The target is a lipocalin-like domain-containing protein from Chitinophaga, with this sequence: MKITKLLAGALCLALFATACKKEDQGTLGPIAGQWKATYQVTTATFQGQIIRDTTNILVEGDYVAFRESDTVYVVDHGQAAEVNFYRINGRSIVISPNPSCTGAGSDDFRIDYIHAGEMSFSEPQIIVVHGVTTRATVATIFKK

The starting binder is a nanobody, numbered here sequentially along its chain: EVQLVESGGGLVQAGGSLRLSCVASGITVSDAILAWYRQPPGNERDWVATIYGGATSYADSVKGRFTVSRDNAKNTLYLQMNSLEPEDTATYYCWDVKRNIWGQGTLVTVSS

Backbone model:
Amino acid sequence: MKITKLLAGALCLALFATACKKEDQGTLGPIAGQWKATYQVTTATFQGQIIRDTTNILVEGDYVAFRESDTVYVVDHGQAAEVNFYRINGRSIVISPNPSCTGAGSDDFRIDYIHAGEMSFSEPQIIVVHGVTTRATVATIFKK
Amino acid sequence: EVQLVESGGGLVQAGGSLRLSCVASGITVSDAILAWYRQPPGNERDWVATIYGGATSYADSVKGRFTVSRDNAKNTLYLQMNSLEPEDTATYYCWDVKRNIWGQGTLVTVSS
């Protein structure tokens, strides 16, 4: 996994918080429908600096389709559609081929947001930055 | 009343094949989310395969060896099991996922 260092252009500005931002304003939109994984954003802090790298992962014909009865159909690299199950609890989603959403093969993600045409699921990963093992967050961006 | 009845289990040598059947009544298999589970002796039930519409899923331990399918005219779910190994020895159950209805199971024993 390659990470390109991103340095904030300095900019400054005197941003005065009008103090009304806050809290969680991200009510999750509906997850139903067909989505394509388009790119991943890897974010890490290395030696006090935020590093962010973006990788295009779009594969033509691949999709995830969240359907009724808590099912999700997954097409990966043109293989026949696989049925999976999902369970959302707050900002967590579990996706599993097992109908009980437990056991081996289950994937656990954080839901960063769900908007009408874009959503983001993220998970922690371990990456190597300049030879050093570093904790990162990888967000997968899905678009309709 | 919804019922699921498995059959087709038996004794088979390693490397052999069996086809299990699950006959449904009270539901239409083409509209259902159906799964096969198995319970090895002395262990908990493990998921094997799921079918819903035109999509299927398999546990890694059976992928490439087992195939789930259905016959809508007979309202029956099948599990074709090939290249059987002793570790496949278990009681196999079909399950209607949404209705949470299990069959009574059919025993498969794979000898070395």
């Amino acid at each position: 996994m390659k990470i390109t260092k991103l340095l904030a252009g300095a900019l400054c500005l005197a941003l005065f918080a009008t103090a009304c931002k806050k809290e969680d304003q991200g009510t999750l939109g509906p997850i139903a429908g067909q989505w394509k994984a388009t790119y991943q954003v890897t974010t890490a802090t290395f030696q006090g600096q935020i590093i962010r790298d973006t990788t295009n992962i779009l594969v033509e014909g691949d999709y995830v389709a969240f359907r009724e009865s808590d099912t999700v159909y997954v097409v990966d690299h043109g293989q026949a559609a696989e049925v999976n199950f999902y369970r959302i609890n707050g900002r967590s989603i579990v996706i599993s081929p097992n109908p009980s959403c437990t056991g081996a093969g289950s994937d656990d993600f954080r839901i960063d947001y769900i908007h009408a045409g874009e959503m983001s699921f993220s998970e922690p990963q371990i990456i190597v930055v300049h030879g050093v093992t570093t904790r990162a967050t990888v967000a997968t961006i899905f678009k309709k | 009343e919804v019922q699921l009845v498995e059959s087709g289990g038996g004794l088979v040598q390693a490397g052999g094949s069996l086809r299990l059947s699950c006959v449904a009544s009270g539901i239409t298999v083409s509209d259902a989310i159906l799964a096969w589970y198995r319970q090895p002796p002395g262990n908990e039930r493990d998921w094997v395969a799921t079918i819903y519409g035109g999509a299927t899923s398999y546990a890694d331990s059976v992928k490439g060896r087992f195939t789930v399918s259905r016959d809508n005219a007979k309202n029956t779910l099948y599990l074709q099991m090939n290249s059987l190994e002793p570790e496949d020895t278990a009681t196999y159950y079909c399950w209607d996922v949404k209705r949470n209805i299990w069959g009574q199971g059919t025993l498969v024993t794979v000898s070395s």

The site is a stretch of the target's strands, carrying D70, T71, Y73 and E82 through F85, together with the loop residues E68, A81, P97, N98 and P99. Nothing here is measured: the structures are models, and every effect on binding comes from a computed assessment of the interface.

At the outset, the binder's CDR2 lies along these strands. Its Y52 rests against target T71, Y73 and V83, its A55 sits among target Y73, A81, E82 and V83, and its T56 pairs backbone to backbone with target V83. Binder I33 and T50 meet target F85, while the framework residue W47 covers target P97 through P99. From CDR3, V97 touches target P99 and K98 hydrogen-bonds to target S69. Each candidate is built from, and compared with, the best design so far, which we call the parent sequence.

We begin with Y52->M, V97->N and K98->A, and this candidate is a poorer predicted binder. It trades away the ring lying against target Y73, the nonpolar side chain on target P99 and the lysine that reaches target S69. The model cannot place it reliably, so we have no new contacts to read, and we cannot divide the blame among the substitutions.

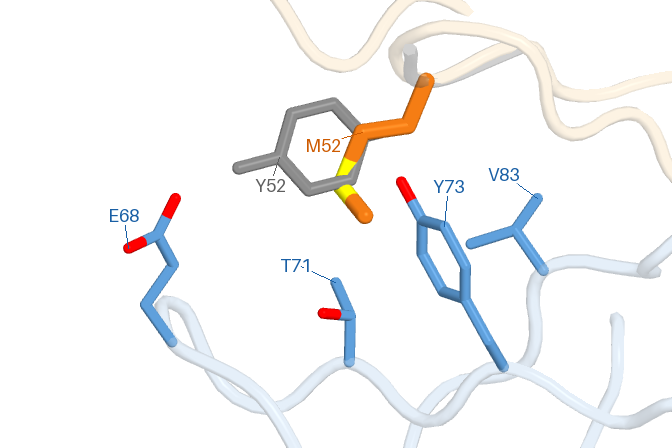
Y52->M, overlaid on the parent's pose near target E68, T71, Y73 and V83, with the old side chain gray, the new one orange and the target's residues blue. Dashes in these pictures mark polar contacts in a single prediction; the text goes by what most predictions agree on, which may be fewer bonds.

Pairing Y52->M with I33->L in CDR1 is predicted to weaken binding. Leucine keeps the greasy character of the isoleucine on target F85 but branches differently, and methionine replaces a flat ring with a flexible chain. Again the placement is uncertain, and the contacts offer no explanation. The starting design remains the parent sequence.

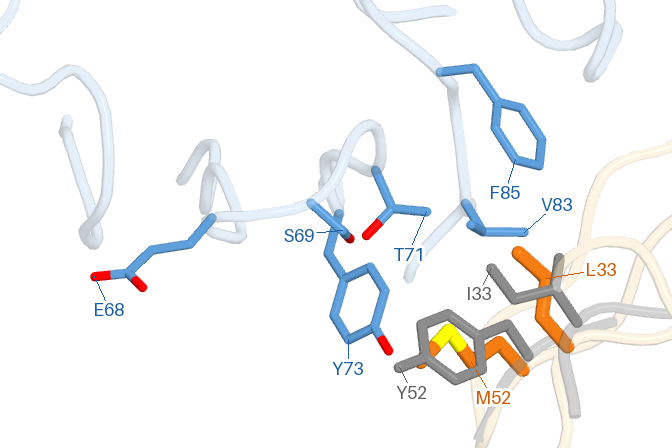
Y52->M and I33->L, with target T71, Y73, V83 and F85.

The next candidate combines Y52->A, A55->E and S57->P, all in CDR2, and is a poorer predicted binder. No dependable pose emerges. Alanine removes most of the side chain at 52, glutamate brings a negative charge near target E82, and proline cannot donate the hydrogen bond that S57 makes to the backbone of target V83. Any of these could contribute.

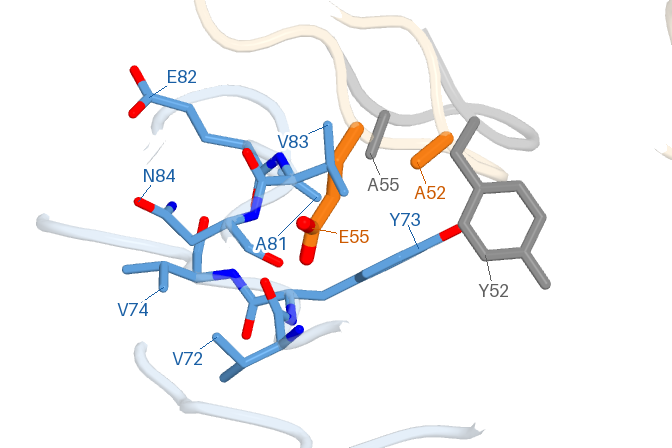
Y52->A and A55->E, overlaid on the parent's pose near target Y73, A81, E82 and V83.

Now take I33->L, S57->Q and V97->Y, which together are predicted to strengthen binding greatly. L33 stays on target F85, and the binder's new Y97 moves from target P99 to join it there. Q57 gives up the serine's backbone bond, but its longer amide side chain hydrogen-bonds to target E82 and N84 and lies against E82, V83 and P97. That wider reach, and the second ring beside F85, plausibly outweigh the loss of a hydrogen bond from binder Y37 to target N98 and a looser contact with target S69. All three substitutions go forward, with the credit shared.

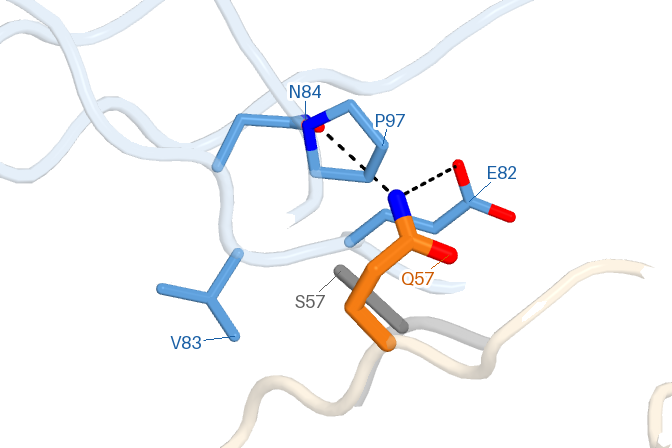
S57->Q, with target E82, V83, N84 and P97.

On this new parent sequence, A55->K gives a much poorer predicted binder. The alanine is closely surrounded by target Y73, A81, E82 and V83. Lysine might seem a natural partner for E82, yet the model finds no convincing arrangement, which suggests that there is too little room for it.

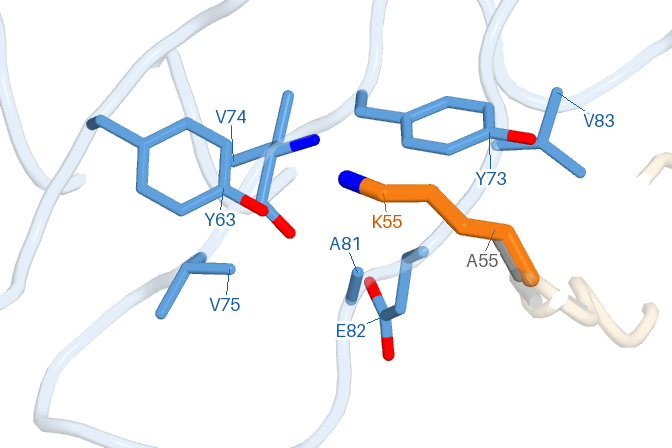
A55->K, overlaid on the parent's pose near target Y73, A81, E82 and V83.

With A35->T in CDR1, binding is predicted to strengthen. The alanine has no consistent contact with the target, and the threonine only grazes target P99. Nearby, binder Y97 gains contact with that proline as binder W95 loses it, so the benefit may come indirectly, through how CDR3 settles. We keep T35.

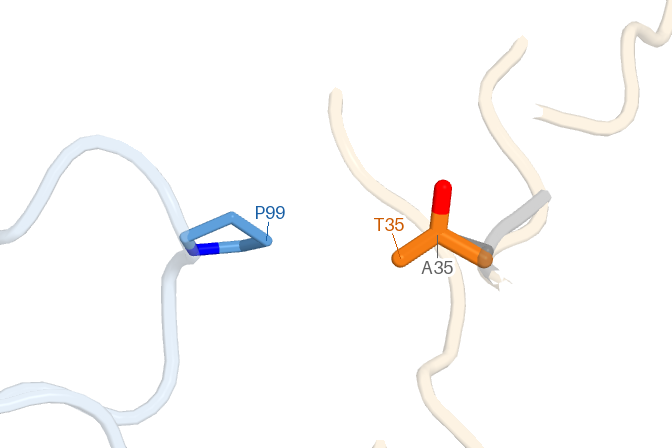
A35->T, with target P99.

G54->E and K98->R together make a better predicted binder. Position 54 only brushes target Y73 and A81, before and after. At 98, a lysine that scarcely reaches target S69 becomes an arginine in a salt bridge with target D70. Binder Y97 now also lies against D70 and hydrogen-bonds to it, and binder Y52 gains contact with target Y73. The interactions around the aspartate are the likelier explanation, although neither substitution is tested alone. Both enter the parent sequence.

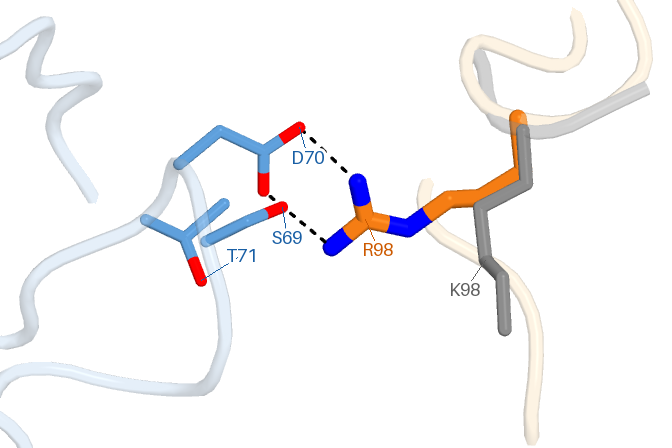
K98->R, with target S69, D70 and T71.

Y97->V restores the starting residue at that position, and it is predicted to weaken binding sharply. The tyrosine spans target D70, F85 and P99, while valine is shorter and has no hydroxyl to offer. The candidate has no trustworthy pose. Because this substitution comes alone, we can say that the design now leans heavily on Y97.

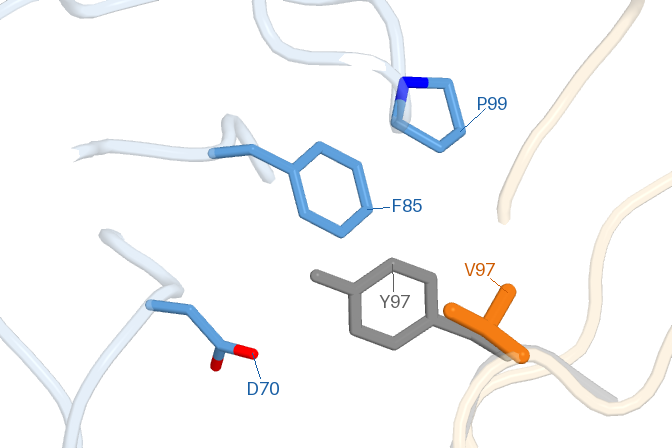
Y97->V, overlaid on the parent's pose near target D70, F85 and P99.

A55->T yields a far poorer predicted binder. Threonine adds only a methyl and a hydroxyl, yet the model can no longer settle on a complex. Taken with the lysine result, this suggests that the space between target Y73 and the stretch from A81 to V83 fits little more than alanine.

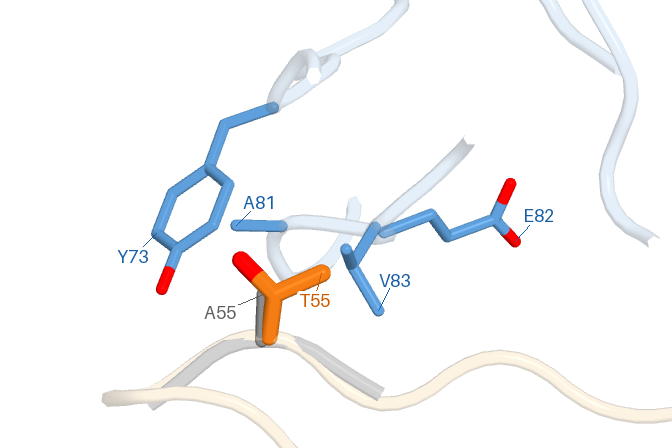
A55->T, overlaid on the parent's pose near target Y73, A81, E82 and V83.

Next come L33->R, T56->R and R98->L, which are predicted to weaken binding severely. They put a charge where leucine meets target F85, add bulk where the binder's backbone pairs with target A81 and V83, and remove the charge that pairs with target D70. With no reliable structure, we cannot tell which matters most.

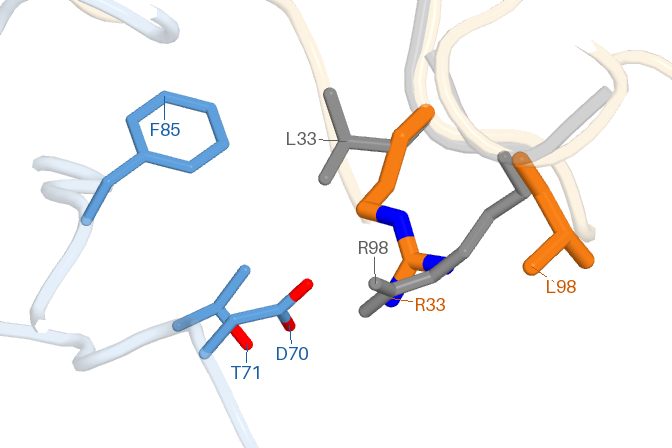
L33->R and R98->L, overlaid on the parent's pose near target D70, T71 and F85.

The candidate with G53->K is a poorer predicted binder. The glycine hardly touches target Y73, whereas the lysine forms a salt bridge with target E68. However, binder Y52 loses its contact with target V83, and binder Y97 loses its hydrogen bond to target D70. The new charge pair apparently does not repay the disturbance elsewhere.

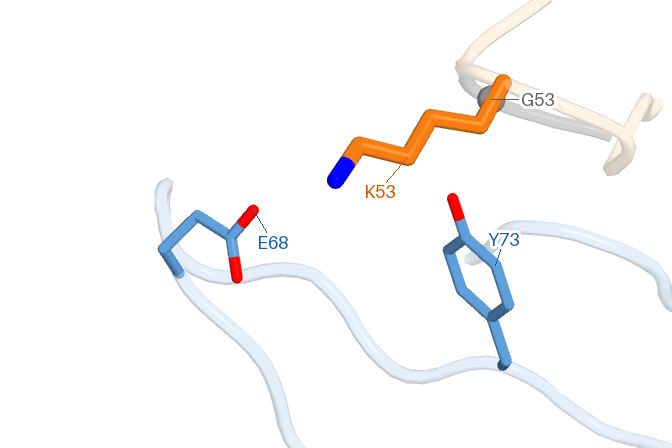
G53->K, with target E68 and Y73.

Q57->Y is predicted to weaken binding by a wide margin. Glutamine's flexible side chain bonds to both target E82 and N84, and a rigid, bulky ring probably cannot reproduce that geometry. This is an inference from the old contacts, since the new pose is unresolved.

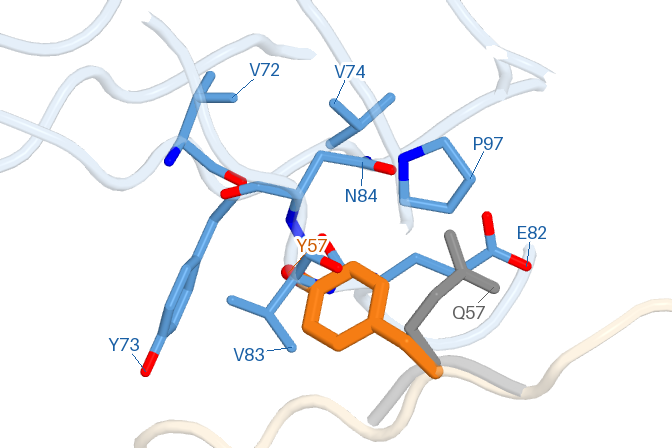
Q57->Y, overlaid on the parent's pose near target E82, V83, N84 and P97.

Making Q57->S and Y97->V together, both returns to the starting residues, produces a much poorer predicted binder. The side chains that reach target E82 and N84 on one side, and D70, F85 and P99 on the other, are both shortened, and no firm placement results. Y97->V is already very costly alone, so we learn little about serine itself.

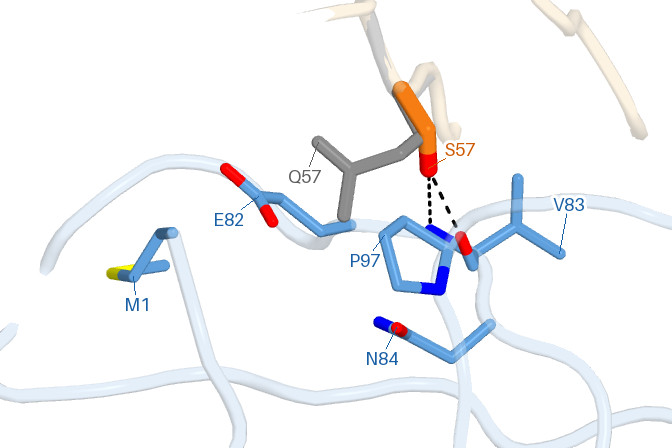
Q57->S, with target E82, V83, N84 and P97.

Y52->M, on its own, is predicted to strengthen binding. Methionine stays against target Y73, but gives up the tyrosine's contact with target V83 and its backbone hydrogen bond with Y73, so those contacts do not explain the gain. Notice that this same substitution appears in two poorer candidates built on the starting design. Its value may depend on the contacts established since then. M52 joins the parent sequence.

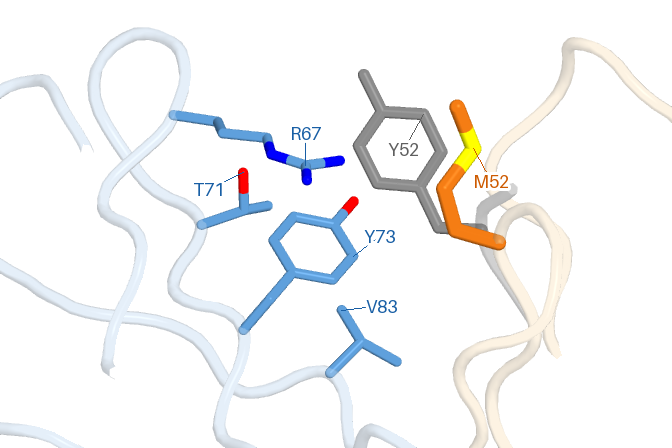
Y52->M, with target R67, T71, Y73 and V83.

With Y97->D, we get a far poorer predicted binder, and one the model cannot dock with confidence. Aspartate removes the ring from target F85 and P99, and brings a negative charge toward target D70. Since neutral valine also fares badly here, losing the tyrosine may be explanation enough.

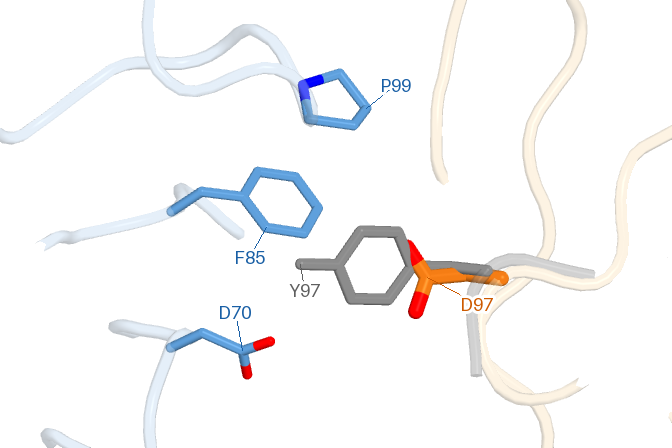
Y97->D, overlaid on the parent's pose near target D70, F85 and P99.

The best design overall therefore carries I33->L, A35->T, Y52->M, G54->E, S57->Q, V97->Y and K98->R. It is a far better predicted binder than the start, with a confidently modelled interface in which R98 forms salt bridges with both target E68 and D70. Its sequence is: EVQLVESGGGLVQAGGSLRLSCVASGITVSDALLTWYRQPPGNERDWVATIMGEATQYADSVKGRFTVSRDNAKNTLYLQMNSLEPEDTATYYCWDYRRNIWGQGTLVTVSS

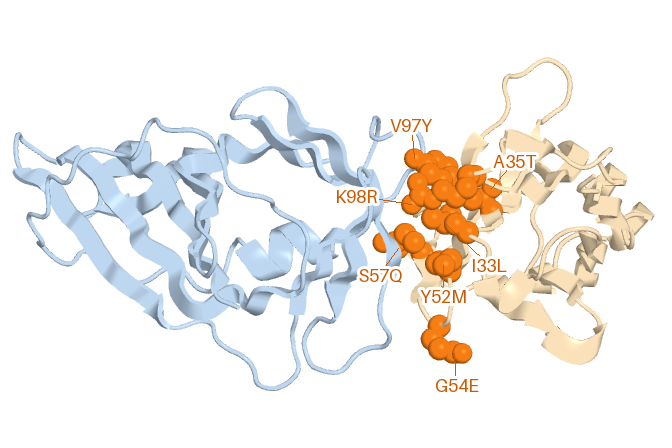
The whole final complex, with the target pale blue, the binder pale orange and the side chains that differ from the start as orange spheres.

So what does this target want from a binder? The predictions favor a CDR2 that lies close along its strands, with backbone pairing at binder position 56, a tiny alanine at 55 and a flexible glutamine at 57 to reach target E82 and N84. They favor tyrosine at 97, whose ring covers target F85 and P99 while it hydrogen-bonds to D70, and arginine at 98 beside the target's acidic E68 and D70. Binder L33, W47 and T50 supply the surrounding nonpolar contact, threonine is preferred to alanine at 35, and methionine suits 52, at least once the rest is in place.

The predictions argue against enlarging position 55, putting a bulky ring at 57, shortening 97, or adding a salt bridge, as lysine does at 53, at the expense of contacts already made.